Student: The target is a type III toxin-antitoxin system toxin of the ToxN/AbiQ family, from Leptotrichiaceae, possibly one domain of it: MKKDNIKLYLLENQFYIDYQGCSEILNKENRPYVVFLLTLNNLTFAVPLRSNISHKYAIKTVGNKGIDFSKAVVINDRQKYISNKRVLIGSREYQIIMSQKWSITQKMANYIEKYKKALKNNSVPANKNLCNSSSLQYFHAELGIK

The starting minibinder is: MENLSAKEILKILKKLRKEAKEKGDEKSAKFIKEVIEVVEERIENDIDPREAYRSFLEYYYGKQ

Predicted structure:
């Protein structure tokens, strides 16, 4: 049985240039991302680390920080968008992330399904708000959404 | 097995966590707690939890 690989990366500046018009995508150049291949849909996701997460579509790490699934992006060209620069992160936060490999991949899958269900019934205000605040709105083609 | 309800899945997971704690297997107990949280999230969002449970079984029991 094969397991998903998770690693921390920075994104290349070119990612932020190419996506600069996408207001729901975070744009801080030195932000760490948890990067993994989600085998369910064969897509590479990058999920940002950020502070002050108050919603439930996240995994908390240390203090008020965590990884935020609502701001996940699809990486369709690893060589173009994934940086080889060293990710600077405290050892405690690193261990928390790396100890939760299964949970991270499963919660990303949960969020994708929540997004898809909300999109199918987007006349409901709560569902419309979920979709409009989500970075996934920019990746419908990759997700197979018409 | 494929006909397990969400409540049955949670009951099994909670039993497995209790057994791990009784054996002093803290790593397994912590992992199973994380699995319970994933399953509960799916239930809250009206998503079928059986795929997550199947993935857990493969992950947890698939090593020698």

Tutor: Every structure and change in binding discussed here is computed, not measured.

Student: How does E34Q alter the interaction between binder and target?

Tutor: The predicted interaction is enhanced. Glu34, on the binder's second helix, rests against target Gln100 and hydrogen-bonds to Ser103. Glutamine only grazes those two, Ser99 and Trp102, so the contacts don't explain the gain. This candidate becomes the parent sequence, the best so far and the base for further swaps.

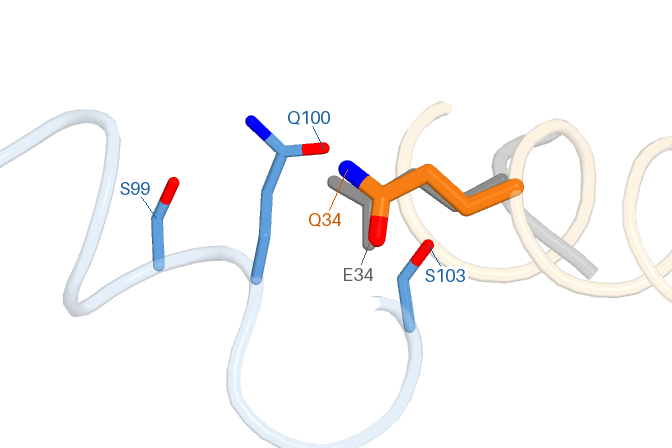
E34Q beside target Ser99, Gln100 and Ser103, with the old side chain gray, the new one orange and target residues blue. These views use one predicted model apiece and draw its polar contacts as dashes; the text goes by what most predictions agree on, which may be fewer bonds.

Student: What does S55L do to recognition of the target?

Tutor: Predicted recognition worsens sharply. Ser55, on the binder's third helix, lies against target Trp102 and hydrogen-bonds to it and Gln106. With leucine, no reliable bound arrangement emerges. Leucine lacks the hydroxyl and probably crowds a spot suited to something small and polar. Serine stays.

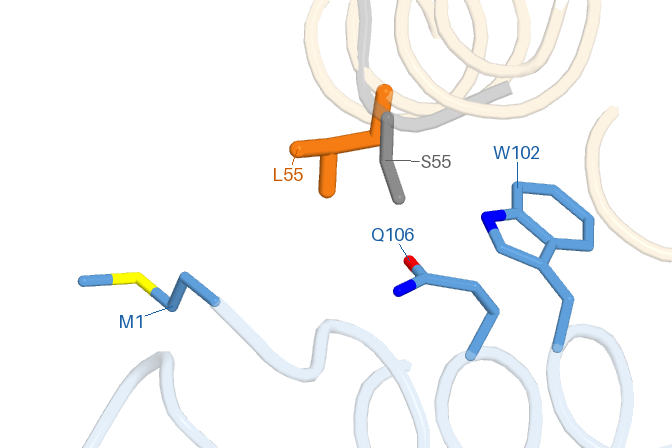
S55L with target Met1, Trp102 and Gln106.

Student: Is E41K harmful or helpful?

Tutor: Very harmful, by prediction. The binder's Glu41, on helix two, forms a salt bridge with target Lys107 and a hydrogen bond with Asn110. The lysine candidate cannot be placed with confidence, plausibly because it replaces attraction to Lys107 with repulsion. We keep glutamate.

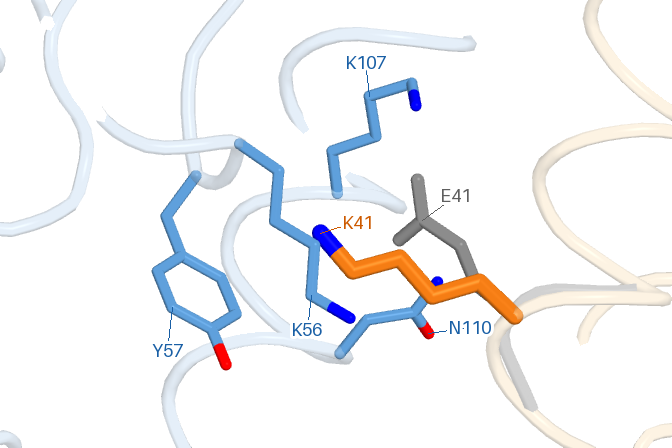
E41K, laid onto the earlier design's pose, with target Lys56, Tyr57, Lys107 and Asn110.

Student: Suppose I introduce V38T. What happens to binding?

Tutor: Predicted binding drops steeply. Val38, midway along binder helix two, nestles against target Trp102, Gln106 and Lys107, with a backbone hydrogen bond involving Asn110. Threonine leaves the binding mode uncertain. It has nearly valine's shape but trades a methyl for a hydroxyl, suggesting that this spot needs a nonpolar surface. Valine remains.

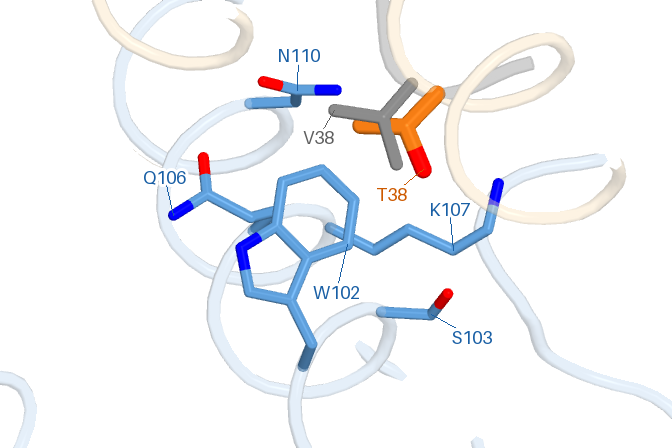
V38T amid target Trp102, Ser103, Gln106, Lys107 and Asn110.

Student: Is the K30D candidate a stronger binder than the parent sequence?

Tutor: Yes, it is predicted to be stronger. Neither lysine nor aspartate keeps a lasting hold on the target from this position in helix two, but the binder's Gln34, a turn away, gains a hydrogen bond to the backbone of target Ser99. The effect may be indirect, or negative charge may suit this lysine-rich target. Asp30 joins Gln34 in the parent sequence.

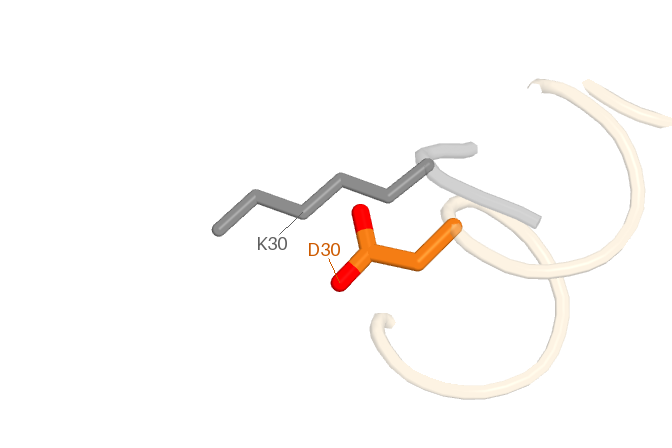
K30D, with no target residue near enough to draw.

Student: Should I expect F31Q together with R42L to boost binding?

Tutor: No, expect a large decline. On binder helix two, Phe31 leans on target Trp102, while Arg42 lies against Asn110 and hydrogen-bonds to it. The candidate has no dependable docked structure. It gives up both an aromatic ring and a hydrogen-bond donor, so neither swap can be singled out, and neither is kept.

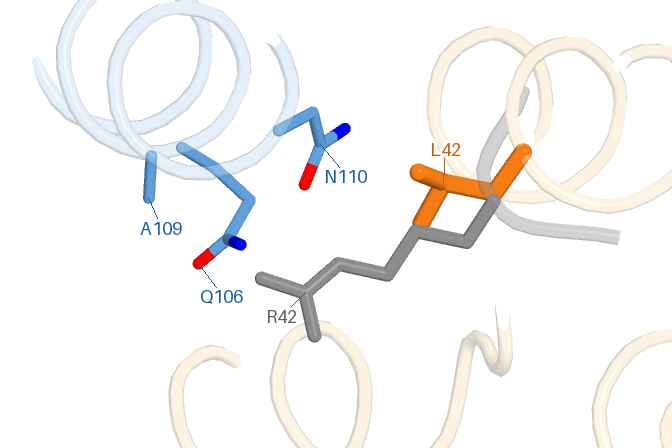
The R42L swap with target Gln106, Ala109 and Asn110.

Student: How does F31L alone alter the interaction?

Tutor: The modelled interaction is diminished. Leucine only brushes target Trp102, where phenylalanine sits firmly, and a hydrogen bond gained between binder Arg42 and target Gln106 doesn't compensate. Being hydrophobic seems insufficient; the ring's reach and flat face probably matter. Phe31 stays.

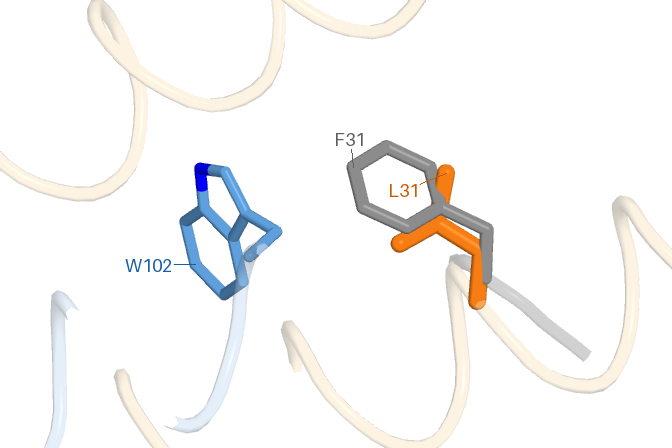
F31L next to target Trp102.

Student: How does K23A affect recognition?

Tutor: Recognition worsens in the prediction. Position 23 is on the binder's first helix, and neither lysine nor alanine there consistently meets the target, so the contacts offer no explanation. The parent sequence keeps lysine.

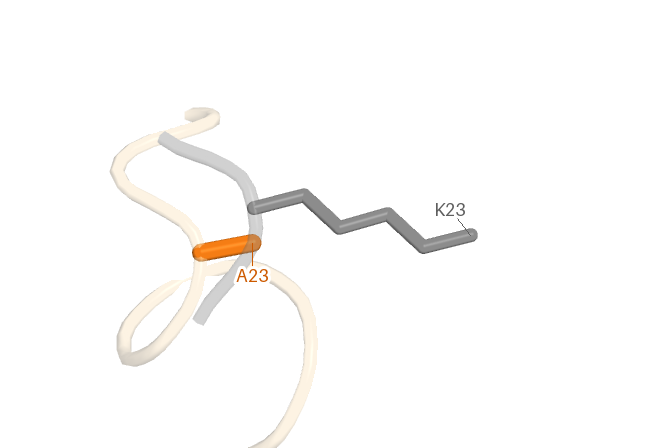
K23A, with no target residue within drawing range.

Student: Does A52T help or harm?

Tutor: It is predicted to harm. Ala52, on binder helix three, lightly skims target Trp102 and Gln106. Threonine makes fuller contact with Trp102, yet fares worse. Its branched side chain may fit awkwardly here, and it favors a helix less than alanine does. The swap is dropped.

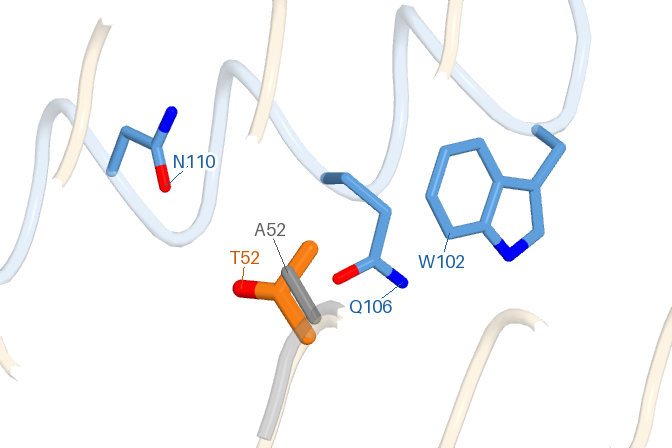
A52T with target Trp102, Gln106 and Asn110.

Student: If I introduce V38N, what happens to binding?

Tutor: Computed binding decreases greatly. Valine's snug fit against target Trp102, Gln106 and Lys107 gives way to a complex too uncertain to interpret. As with threonine, a polar group probably suits this sheltered spot poorly. Val38 is retained.

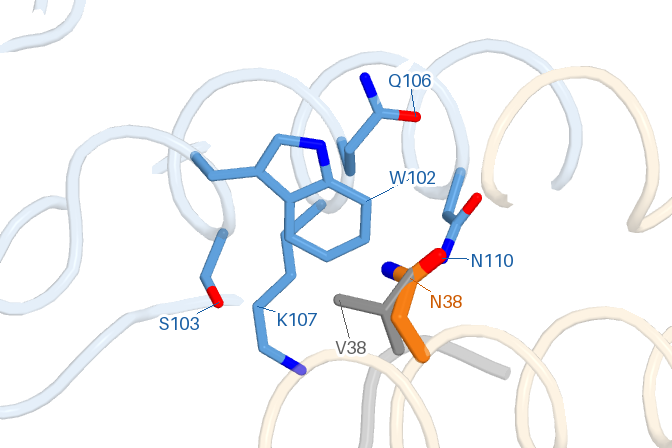
V38N among target Trp102, Ser103, Gln106, Lys107 and Asn110.

Student: Does A52G bind more strongly than the parent sequence?

Tutor: No, it is predicted to be much weaker. Glycine, like alanine, only skims target Trp102 and Gln106, but its neighbors on helix three suffer: binder Ser55 loses its hydrogen bond to Gln106, and Phe56 its contact with Trp102. A new salt bridge from binder Glu37 to target Lys107 doesn't rescue it. Glycine may loosen the helix. With threonine also worse, a small helix former seems to suit, and Ala52 stays.

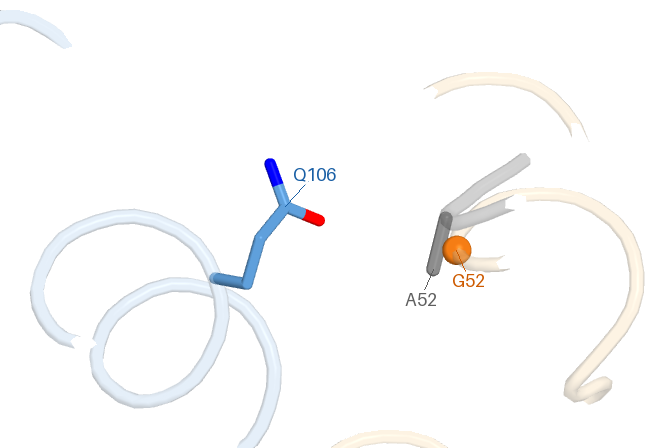
A52G near target Gln106.

Student: Should I expect a boost from E37S combined with N45D?

Tutor: Yes, a large boost is predicted. Both sit on binder helix two. Glu37 hardly reaches target Lys107, whereas Ser37 hydrogen-bonds to it. Asn45 hydrogen-bonds to target Lys114 and has a backbone hydrogen bond with Lys117. Asp45 instead forms a salt bridge with Lys56, hydrogen-bonds to Tyr57, and rests against Tyr57 and Lys114.

Elsewhere, binder Glu44 also pairs with Lys56, Ile47 settles against Lys114, and Val38 regains its backbone hydrogen bond with Asn110. Acidic side chains engaging the target's Lys56 loop plausibly extend the interface, but the credit can't be divided between the swaps. Both enter the parent sequence.

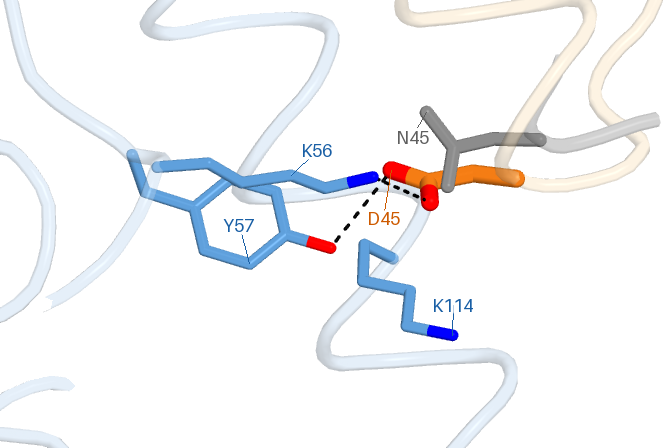
The N45D swap with target Lys56, Tyr57 and Lys114.

Student: How does L16M alter the interaction?

Tutor: It leaves the predicted interaction essentially unaltered. On binder helix one, neither leucine nor the similarly hydrophobic methionine maintains contact with the target. The parent sequence keeps Leu16.

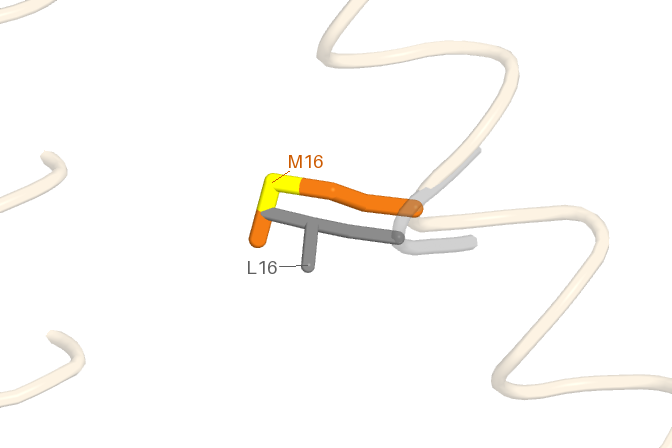
L16M, with no target residue close enough to show.

Student: What does F31L do to recognition in the current parent sequence?

Tutor: Modelled recognition worsens greatly. Again, leucine makes only glancing contact with target Trp102, where the binder's phenylalanine fits closely. Seeing a loss in both backgrounds strengthens the inference that the ring matters, and Phe31 is kept.

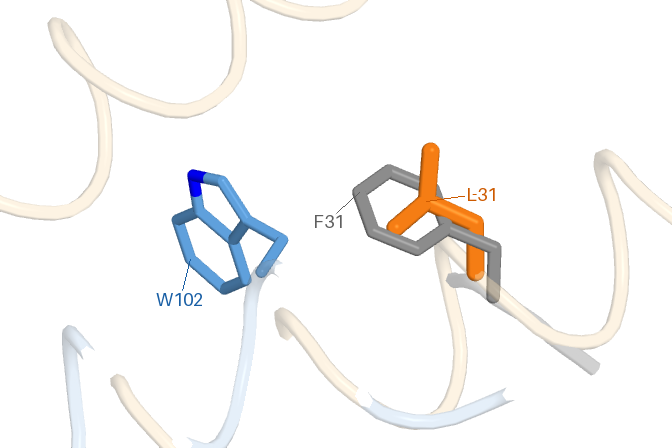
F31L in the updated binder, beside target Trp102.

Student: Is D46G harmful or helpful?

Tutor: Neither, going by the prediction. Position 46 is in the loop between the binder's second and third helices. Its backbone hydrogen bond with target Lys117 persists with glycine, which probably explains why the side chain can be spared. With nothing gained, Asp46 stays.

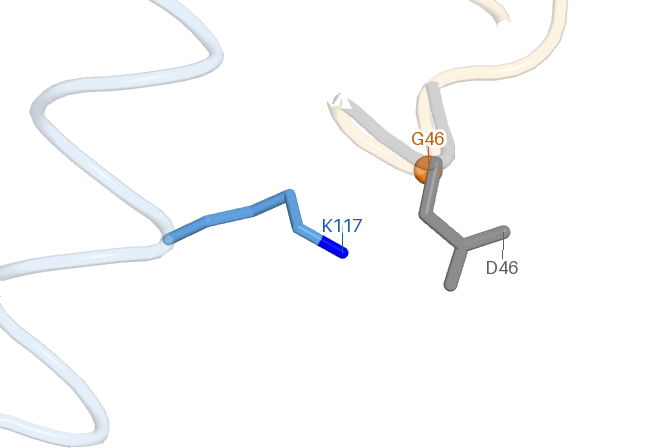
D46G with target Lys117.

Student: Say I introduce Y59F. What happens to binding?

Tutor: Predicted binding stays about the same. Tyr59, on binder helix three, lies against target Trp102, and so does phenylalanine. The ring appears to do the work, with little need for the hydroxyl. The parent sequence is unchanged.

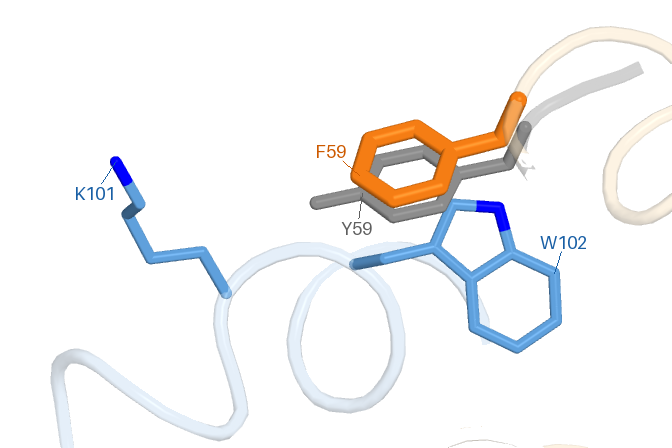
Y59F beside target Lys101 and Trp102.

Student: Is the V38L candidate stronger than the parent sequence?

Tutor: No, it is computed to be far weaker. Leucine still meets target Trp102, Gln106 and Lys107, but lacks valine's contact with Ser103 and the backbone hydrogen bond with Asn110. Binder Ser37 loses its bond to Lys107. Binder Gln34 no longer rests against Ser103, though it now hydrogen-bonds to it in place of the Ser99 backbone. The larger side chain probably nudges the helix out of position. Alongside threonine and asparagine, this suggests that the site needs something both compact and nonpolar. Valine stays.

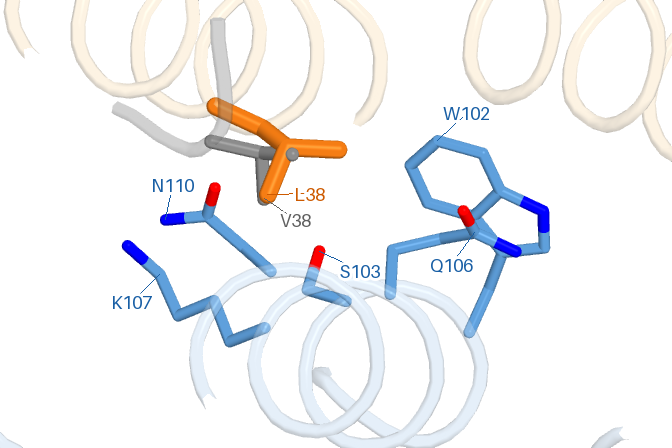
V38L surrounded by target Trp102, Ser103, Gln106, Lys107 and Asn110.

Student: Should I expect R42V to boost binding?

Tutor: No, expect a steep decline. Binder Arg42 runs along target Asn110 and hydrogen-bonds to it; with valine, the prediction settles on no convincing complex. Like the leucine in the earlier double swap, valine is shorter and has no side-chain donor, so reach and hydrogen bonding probably both count. Arg42 is retained.

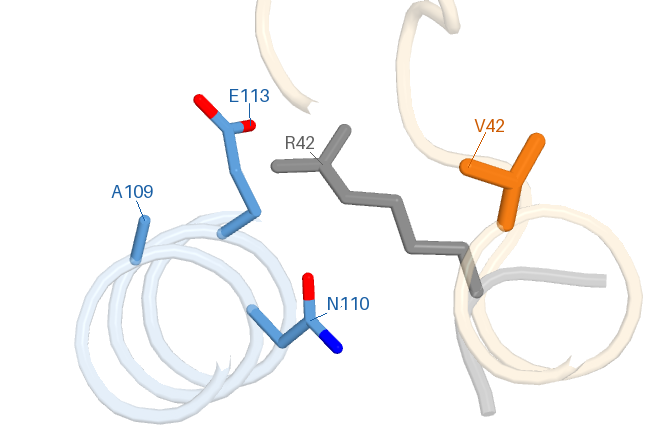
R42V, laid onto the earlier design's pose, with target Ala109, Asn110 and Glu113.

Student: Which design is best overall?

Tutor: The one carrying K30D, E34Q, E37S and N45D. It is predicted to bind far better than the starting design, with a confidently modelled interface: MENLSAKEILKILKKLRKEAKEKGDEKSADFIKQVISVVEERIEDDIDPREAYRSFLEYYYGKQ

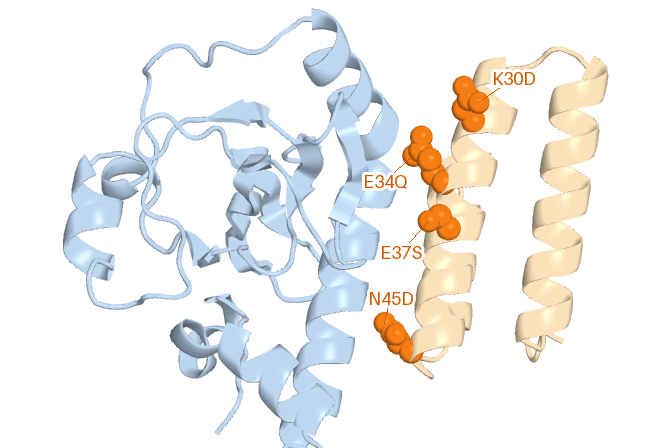
The whole final complex, with the target pale blue, the binder pale orange and side chains that differ from the start as orange spheres.

Student: So what does this target want from a binder?

Tutor: The predictions favor a largely hydrophobic cradle for target Trp102, built from binder Phe31, Val35, Val38, Phe56 and Tyr59, though Val35 and Phe56 go untested. Position 31 prefers its aromatic ring, 59 accepts tyrosine or phenylalanine, and 38 needs compact, nonpolar valine. Nearby, small residues suit: alanine at 52, and serine at 55 to hydrogen-bond with target Trp102 and Gln106.

Around that center, they favor polar partners: binder Gln34 by target Ser99, and Glu41 and Arg42 at Asn110. Ser37 at target Lys107 and Asp45 at Lys56 and Tyr57 are favored as a pair, with binder Glu44 also engaging Lys56 and Ile47 resting against Glu113 and Lys114. Off the interface, aspartate is preferred to lysine at binder position 30, and lysine to alanine at 23, while 16 and 46 tolerate the swaps tried.

They disfavor leucine at binder position 31, polarity or extra bulk at 38, positive charge at 41, shorter nonpolar side chains at 42, glycine or threonine at 52, and a bulky hydrophobic residue at 55.